# Fitting a minibinder to a DUF600 domain-containing protein

The target is a DUF600 domain-containing protein, and the surface in question spans strands, neighboring loops and one side of a helix. Aromatic and aliphatic side chains lie there among glycines and acidic residues.

Target sequence: MTYEDLYRRIAQIVFSCGPKGARELIVKAELFADDEGGEYQFDYLDENGEPDWFEPDAQAIGDLTEALKDFQQYFVDNEMTEGKPVWNKCIVVINVPEESISIDVQYE

Starting minibinder, 81 residues: GEVVIVKNPEDGSQESEVEYVIVGYDPVEEVGVVLIIVARPPFYFMIKAPSLEEFKREIMVEAERLVAKYFREKRARAAAQ

Predicted starting complex, target first:
Amino acid sequence: MTYEDLYRRIAQIVFSCGPKGARELIVKAELFADDEGGEYQFDYLDENGEPDWFEPDAQAIGDLTEALKDFQQYFVDNEMTEGKPVWNKCIVVINVPEESISIDVQYE
Amino acid sequence: GEVVIVKNPEDGSQESEVEYVIVGYDPVEEVGVVLIIVARPPFYFMIKAPSLEEFKREIMVEAERLVAKYFREKRARAAAQ
Repeated sequence: MTYEDLYRRIAQIVFSCGPKGARELIVKAELFADDEGGEYQFDYLDENGEPDWFEPDAQAIGDLTEALKDFQQYFVDNEMTEGKPVWNKCIVVINVPEESISIDVQYE
Repeated sequence: GEVVIVKNPEDGSQESEVEYVIVGYDPVEEVGVVLIIVARPPFYFMIKAPSLEEFKREIMVEAERLVAKYFREKRARAAAQ
């Protein structure tokens, strides 16, 4: 799976569970050691730019965990960790009107 | 959801109200999903656990970590003023 395929997969999951009228979707994720799940915050900016949180369904959380673990593994397999342990935290931001995604991986 | 009082494991003089809502537990896949609210925004956790009982114990472990994080962040903001 390519880097672009992983970005698209993550974007599709997050976009599918965002609230109607959202301008921006923001997911903060931390993946647990031993490949056993994660911790997530799901936020958005509404049409007036006001922050709130939203509720994804359980399937979306599971799908996102799998996608982020594959993204994490991509960094390992392609030696993109810059000599550090692989990241376990990231911030995903979707700009809804512009249909764009950014994923900021965070090292300890 | 259920509301409990959770002490900060890093400073037992501090505590917070924590609400959690179990979204579900799948005994075949051995995975649970829970929403935990200490402050805004709340956290969703996906947790592998071999039973519902273990899943509930893990919820409390994560709640304590969130309370510790909450008070660490509060302390850091106060120090930066």

All structures and binding effects described here come from computation, and none has been measured. Each trial alters the best design so far, called the reference, and is ranked against it. The first reference is the starting design, which cannot be placed reliably on the target.

## Trial 1: Y44->R

Problem: Y44 lies in the binder's fourth strand, with no known partners. What happens when arginine replaces its aromatic ring with a flexible, positively charged chain?

Solution: The variant scores below the reference and is dropped. Its placement is also uncertain, so contacts cannot explain the loss.

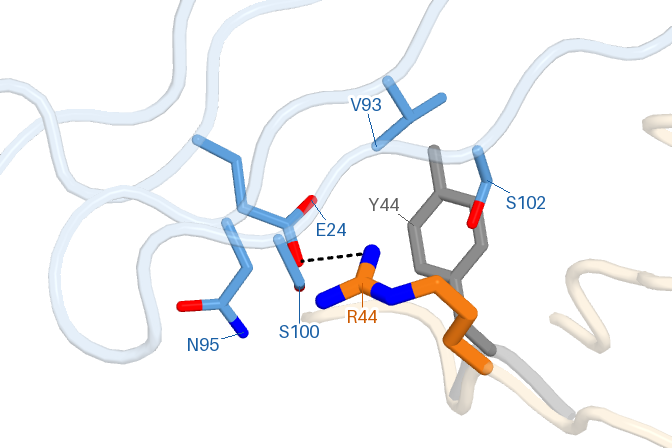
Y44->R near target E24, V93 and N95, with the old binder laid onto the new pose; close-ups show the old side chain in gray, the new one in orange and target residues in blue. Each close-up shows one of several predicted models, with close polar atoms joined by dashes; the text counts only contacts that most of the models share.

## Trial 2: R40->A

Problem: R40 sits in a binder loop, its contacts unknown. Does trimming it to a small, neutral alanine matter?

Solution: Predicted binding is essentially unchanged, and R40 stays. The binder still has no dependable position on the target.

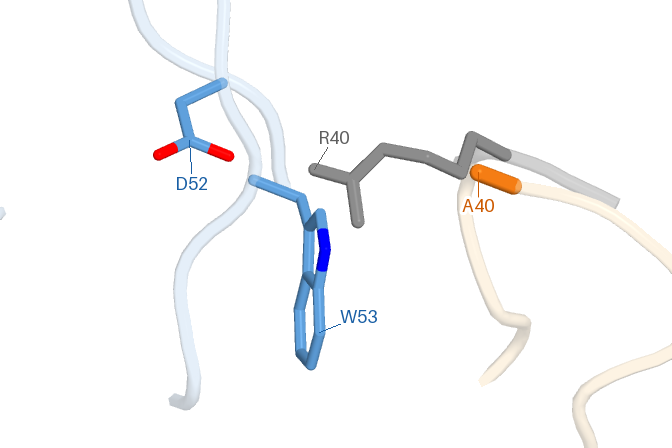
R40->A beside target D52 and W53.

## Trial 3: Y44->Q

Problem: Binder Y44, still without assigned contacts, becomes glutamine. How does a neutral, polar amide fare in this strand?

Solution: Predicted affinity falls, so tyrosine remains. No trustworthy complex emerges, but positive charge alone seems unlikely to account for both losses at this position.

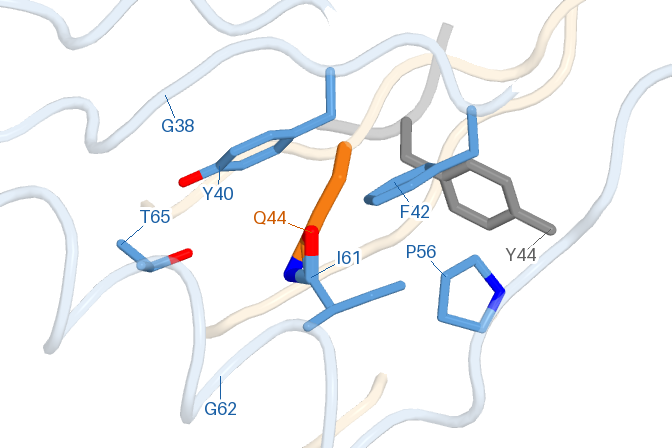
Y44->Q with target Y40, F42, P56 and I61.

## Trial 4: Y44->H

Problem: Histidine offers a smaller, more polar ring. Can it stand in for binder Y44, whose partners remain undefined?

Solution: The replacement is computed to be unfavorable and is discarded, with the docking unresolved. Arginine, glutamine and histidine all trail tyrosine, which suggests that a large, mostly nonpolar ring is useful here.

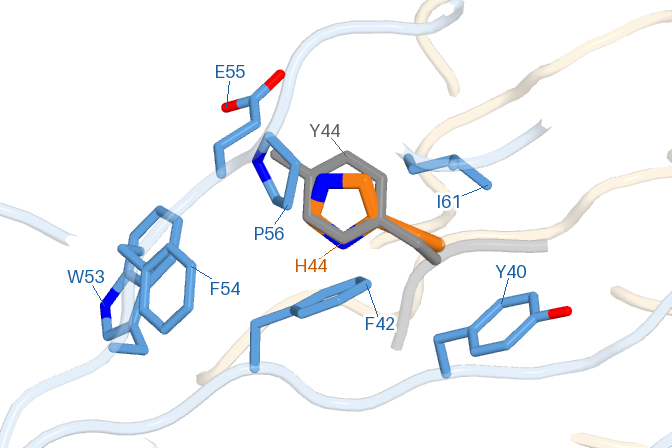
Y44->H among target Y40, F42, W53 and I61.

## Trial 5: F43->P and L66->E

Problem: Proline replaces F43 in the binder's fourth strand, and glutamate replaces L66 in its helix. Neither old residue has established contacts. What does the pair do?

Solution: Predicted binding is reduced, and neither is kept. The placement stays doubtful. Proline may disturb the strand, or glutamate the helix's packing, but their effects cannot be separated.

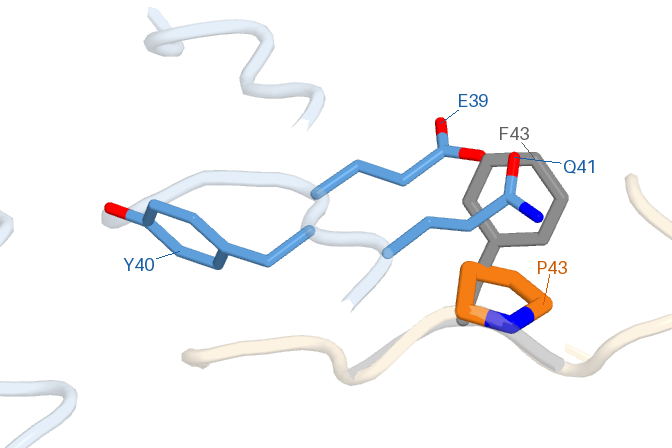
F43->P beside target E39, Y40 and Q41.

## Trial 6: V23->F and L66->H

Problem: V23 in the binder's second strand grows to phenylalanine, while helical L66 becomes histidine. With no partners known for either, how do two added rings rank?

Solution: The variant scores about level with the reference, which stands. Its position is still unsettled, and the replacements could be individually neutral or could cancel out.

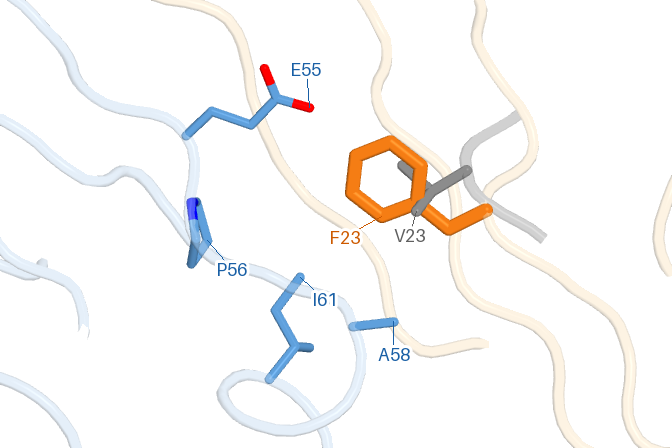
V23->F near target E55, P56, A58 and I61.

## Trial 7: L66->G

Problem: Binder L66 has no defined target contact. What follows when glycine removes its side chain altogether?

Solution: Predicted affinity falls, and leucine stays. There is no reliable interface to inspect, though glycine's flexibility generally destabilizes helices and may do so here.

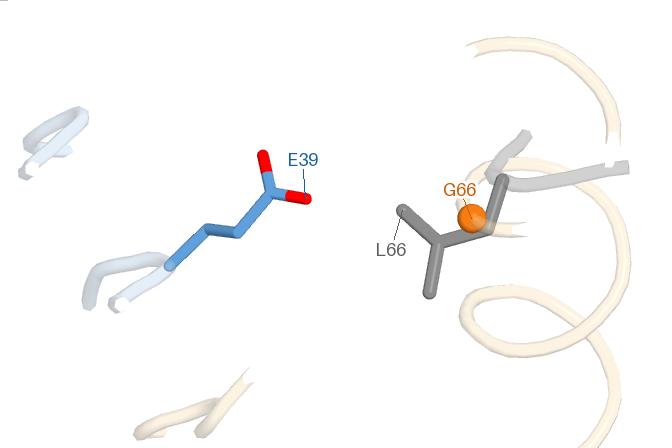
L66->G with target E39.

## Trial 8: M46->N

Problem: M46, in the binder's fourth strand, also lacks known partners. How does the shorter, polar asparagine compare?

Solution: It scores below the reference and is set aside. The complex remains uncertain, but lost hydrophobic surface and asparagine's weak preference for strands are plausible causes.

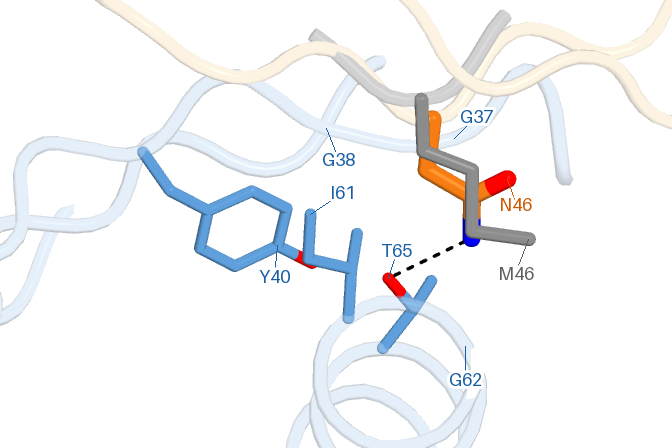
M46->N near target G38, Y40, I61 and T65.

## Trial 9: F45->I

Problem: Binder F45, its contacts undetermined, lies in the same strand. What comes of exchanging its ring for branched isoleucine?

Solution: Predicted affinity rises sharply, and this variant becomes the reference. The binder now takes a well-defined position, with I45 against target F32 and E39. Isoleucine branches close to the backbone and favors extended strands, so it may help this strand line up with the target's.

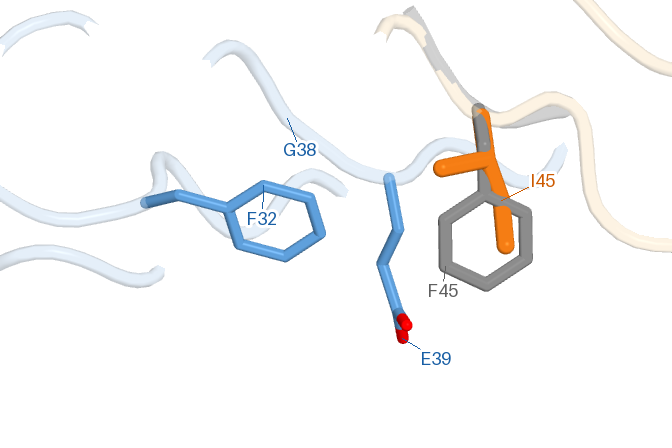
F45->I beside target F32, G38 and E39.

## Trial 10: M46->P and K48->R

Problem: Binder M46 touches target I61 and T65 and shares a backbone hydrogen bond with target G38. Farther along the strand, binder K48 lies against target D35 and E36, bonding to the E36 backbone. What do proline at 46 and arginine at 48 do?

Solution: Predicted binding is greatly reduced, and both are rejected. The binder loses its clear placement. Proline lacks the amide hydrogen used in strand pairing, making it the likelier cause, although this trial does not isolate it.

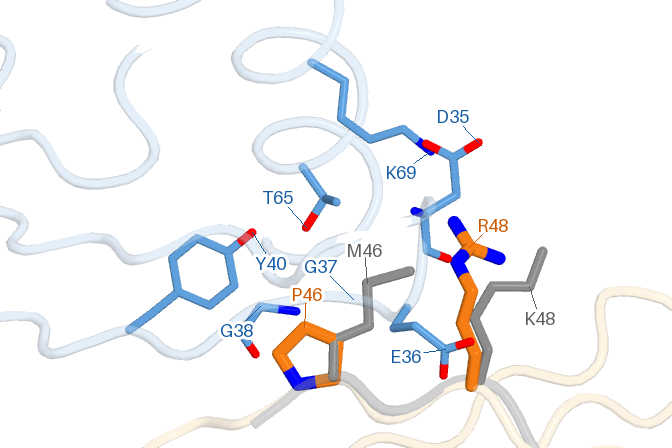
M46->P and K48->R near target D35, E36, G38 and T65, with the variant laid onto the earlier design's pose.

## Trial 11: M46->I

Problem: Binder M46 pairs with target G38 and reaches I61 and T65 on the target helix. How does isoleucine fare in its place?

Solution: The variant scores far above the reference and succeeds it. I46 keeps the backbone bond and nestles against target G37, G38, Y40 and I61. Elsewhere, binder R65 gains contact with target F32, while binder K48 stops resting on target E36. A nonpolar, strand-favoring side chain probably suits the space beside the glycines, which would also fit the results with asparagine and proline.

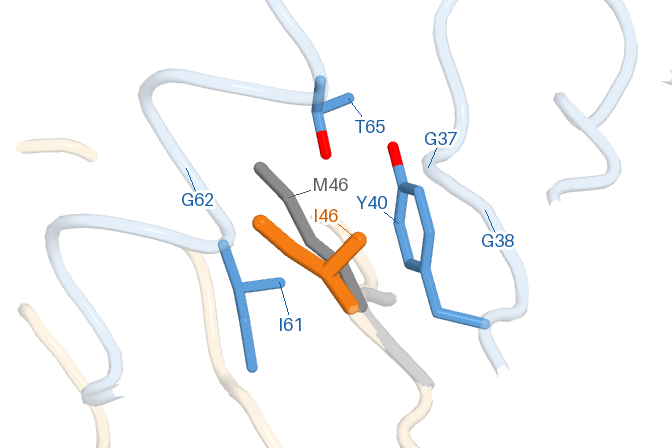
M46->I among target G37, G38, Y40 and I61.

## Trial 12: Y44->F

Problem: Binder Y44 now makes a backbone hydrogen bond with target Y40 and contacts target F42, E55, P56 and I61. Phenylalanine removes only its hydroxyl. What is the effect?

Solution: Predicted affinity falls steeply, and the reference keeps tyrosine. F44 retains all those contacts and adds target W53, so the contacts do not explain the drop.

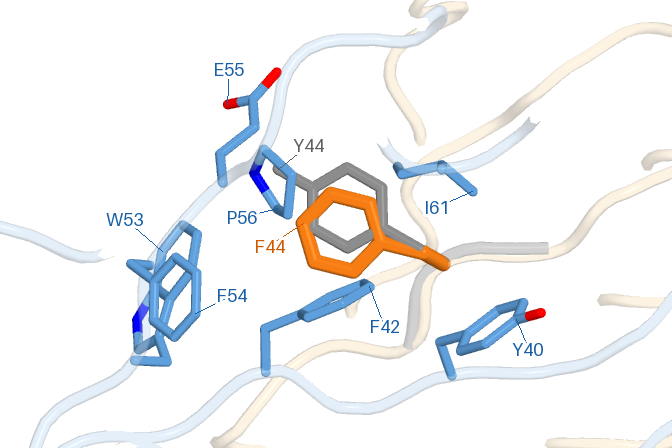
Y44->F with target Y40, F42, W53, E55, P56 and I61.

## Trial 13: L35->M and Y44->F

Problem: L35, in the binder's third strand, leans on target W53, while binder Y44 lies among target F42, E55, P56 and I61. What happens when methionine at 35 accompanies phenylalanine at 44?

Solution: The pair is computed to be favorable, and both enter the reference. M35 still touches target W53. F44 keeps the backbone bond to target Y40 and meets target F42, W53, E55 and I61, though not P56. Binder P41 loses contact with target D43.

Only M35 distinguishes this variant from the previous one, so methionine helps when F44 is present. Its flexible chain may let both residues fit around target W53. Its effect alongside Y44 is untested.

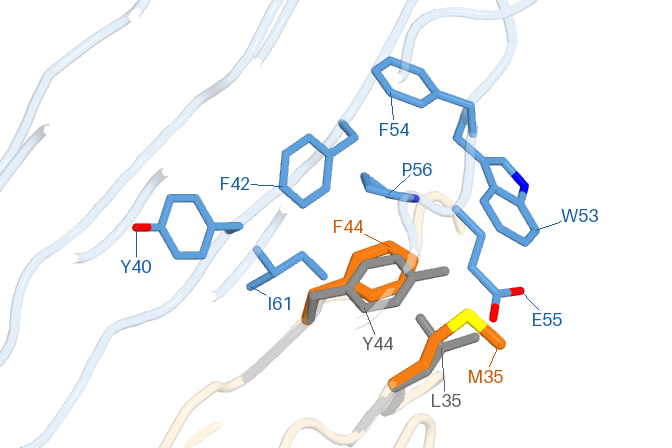
Y44->F and L35->M near target F42, W53, E55 and I61.

## Trial 14: F43->I

Problem: Binder F43 lies across target E39 and Q41. What does isoleucine do at this position of the fourth strand?

Solution: Predicted binding is about the same, so F43 stays. I43 touches the same residues, suggesting that the ring is dispensable. Binder P41 loses its links to target Q41 and W53, and binder E62 parts from target F32, with no evident net cost.

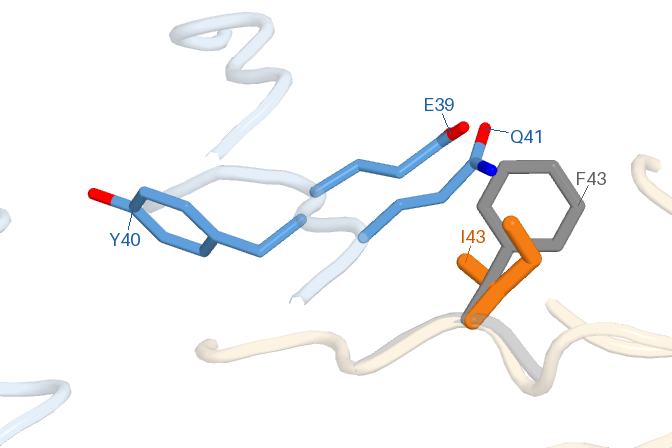
F43->I beside target E39, Y40 and Q41.

## Trial 15: I45->F

Problem: Binder I45 contacts target F32 and E39. Now that its neighbors have changed, how does the original phenylalanine compare?

Solution: It scores below the reference, and I45 is retained. F45 reaches the same partners, but binder I47 and E62 lose target F32, and binder P41 loses its hydrogen bond to target Q41. The bulkier ring may hold nearby residues away, consistent with the earlier preference for isoleucine.

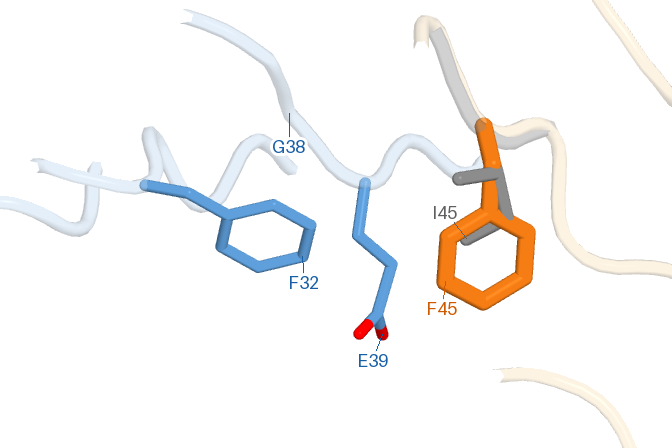
I45->F with target F32, G38 and E39.

## Trial 16: E58->K

Problem: E58, in the binder's helix, makes no lasting contact with the target. Does reversing its charge with lysine matter?

Solution: Predicted affinity hardly moves, and E58 remains. K58 forms a salt bridge with target E36, and binder K48 gains a backbone bond to that residue. The cost of shedding water and restraining lysine may offset the attraction.

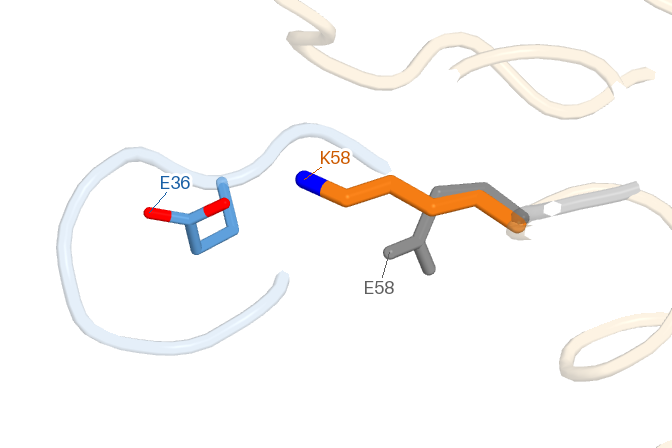
E58->K beside target E36.

## Trial 17: V33->I and E62->Q

Problem: V33, in the binder's third strand, touches target A58 and I61, and E62, in its helix, touches target F32. What results from a slightly larger isoleucine at 33 and a neutral glutamine at 62?

Solution: Predicted binding is effectively unchanged, and neither is adopted. Both positions keep their partners. Binder K48 gains a backbone bond with target E36, while binder V23 loses target A58. These conservative replacements seem to offer much the same packing.

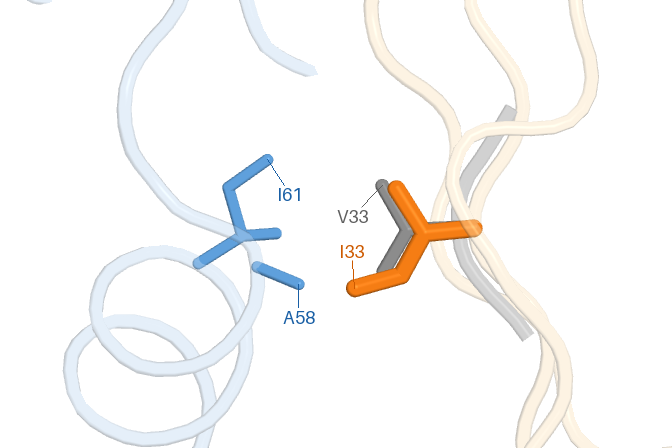
V33->I next to target A58 and I61.

## Trial 18: V33->I and M35->R

Problem: Binder V33 meets target A58 and I61, and binder M35 rests on target W53. How does isoleucine at 33 fare together with arginine at 35?

Solution: The pair is computed to be strongly unfavorable and is dropped. Both positions keep their partners, and R35 adds a salt bridge to target E55. Binder R40 also bridges to target D52, and binder K48 touches target E36. However, binder V23, F44 and I45 lose target A58, I61 and F32, respectively.

The new charge pairs apparently cannot repay the lost nonpolar packing. Arginine is the likelier cause, since I33 is tolerated alongside Q62, but neither replacement is tested alone.

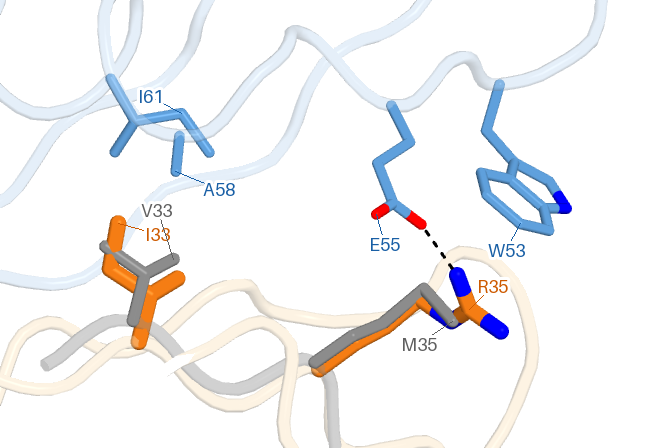
V33->I and M35->R with target W53, E55, A58 and I61.

## Trial 19: P41->E

Problem: P41, in a binder loop, sits against target W53 and makes a backbone hydrogen bond to target Q41. What happens with glutamate here?

Solution: Predicted affinity falls, so proline stays. E41 only grazes target Q41, and binder I45, I47 and E62 all lose target F32, although binder K48 gains a salt bridge with target E36. Proline's rigidity may hold the loop and the following strand in position.

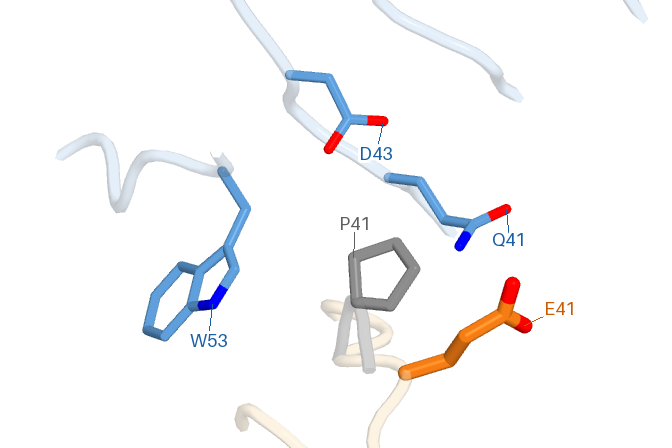
P41->E near target Q41, D43 and W53.

## The design with L35->M, Y44->F, F45->I and M46->I

The best design overall is the reference from trial 13, which scores far above the start and has a confidently modelled interface.

Final sequence: GEVVIVKNPEDGSQESEVEYVIVGYDPVEEVGVVMIIVARPPFFIIIKAPSLEEFKREIMVEAERLVAKYFREKRARAAAQ

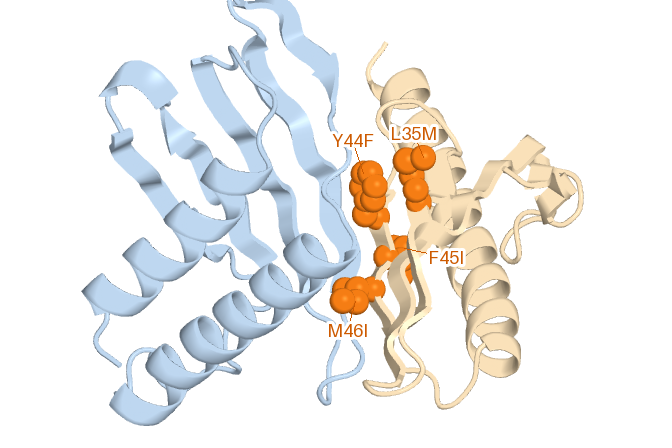
The final complex, with the target in pale blue, the binder in pale orange and the side chains that differ from the start as orange spheres.

## What this target wants from a binder

The predictions favor a binder strand that pairs with the target's, through backbone hydrogen bonds from binder positions 44 and 46 to target Y40 and G38. Isoleucine is preferred at 45, against target F32 and E39, and at 46, between the target's strand and helix. Binder position 44 does best with a large aromatic ring, with phenylalanine favored only alongside M35, while 43 accepts phenylalanine or isoleucine.

Around that strand, binder M35, P41 and P42 cover target W53, and binder V23 and V33 give the target helix a nonpolar surface. Binder I47, E62 and R65 flank target F32, and binder R65 and K69 form salt bridges with target E39.

The predictions argue against proline in the pairing strand, strongly polar residues at binder positions 44 and 46, phenylalanine at 45, glutamate at 41, glycine at 66 and probably arginine at 35. No variant that adds a salt bridge improves predicted binding, so on this acidic surface they favor preserving strand pairing and close nonpolar packing over adding charge pairs.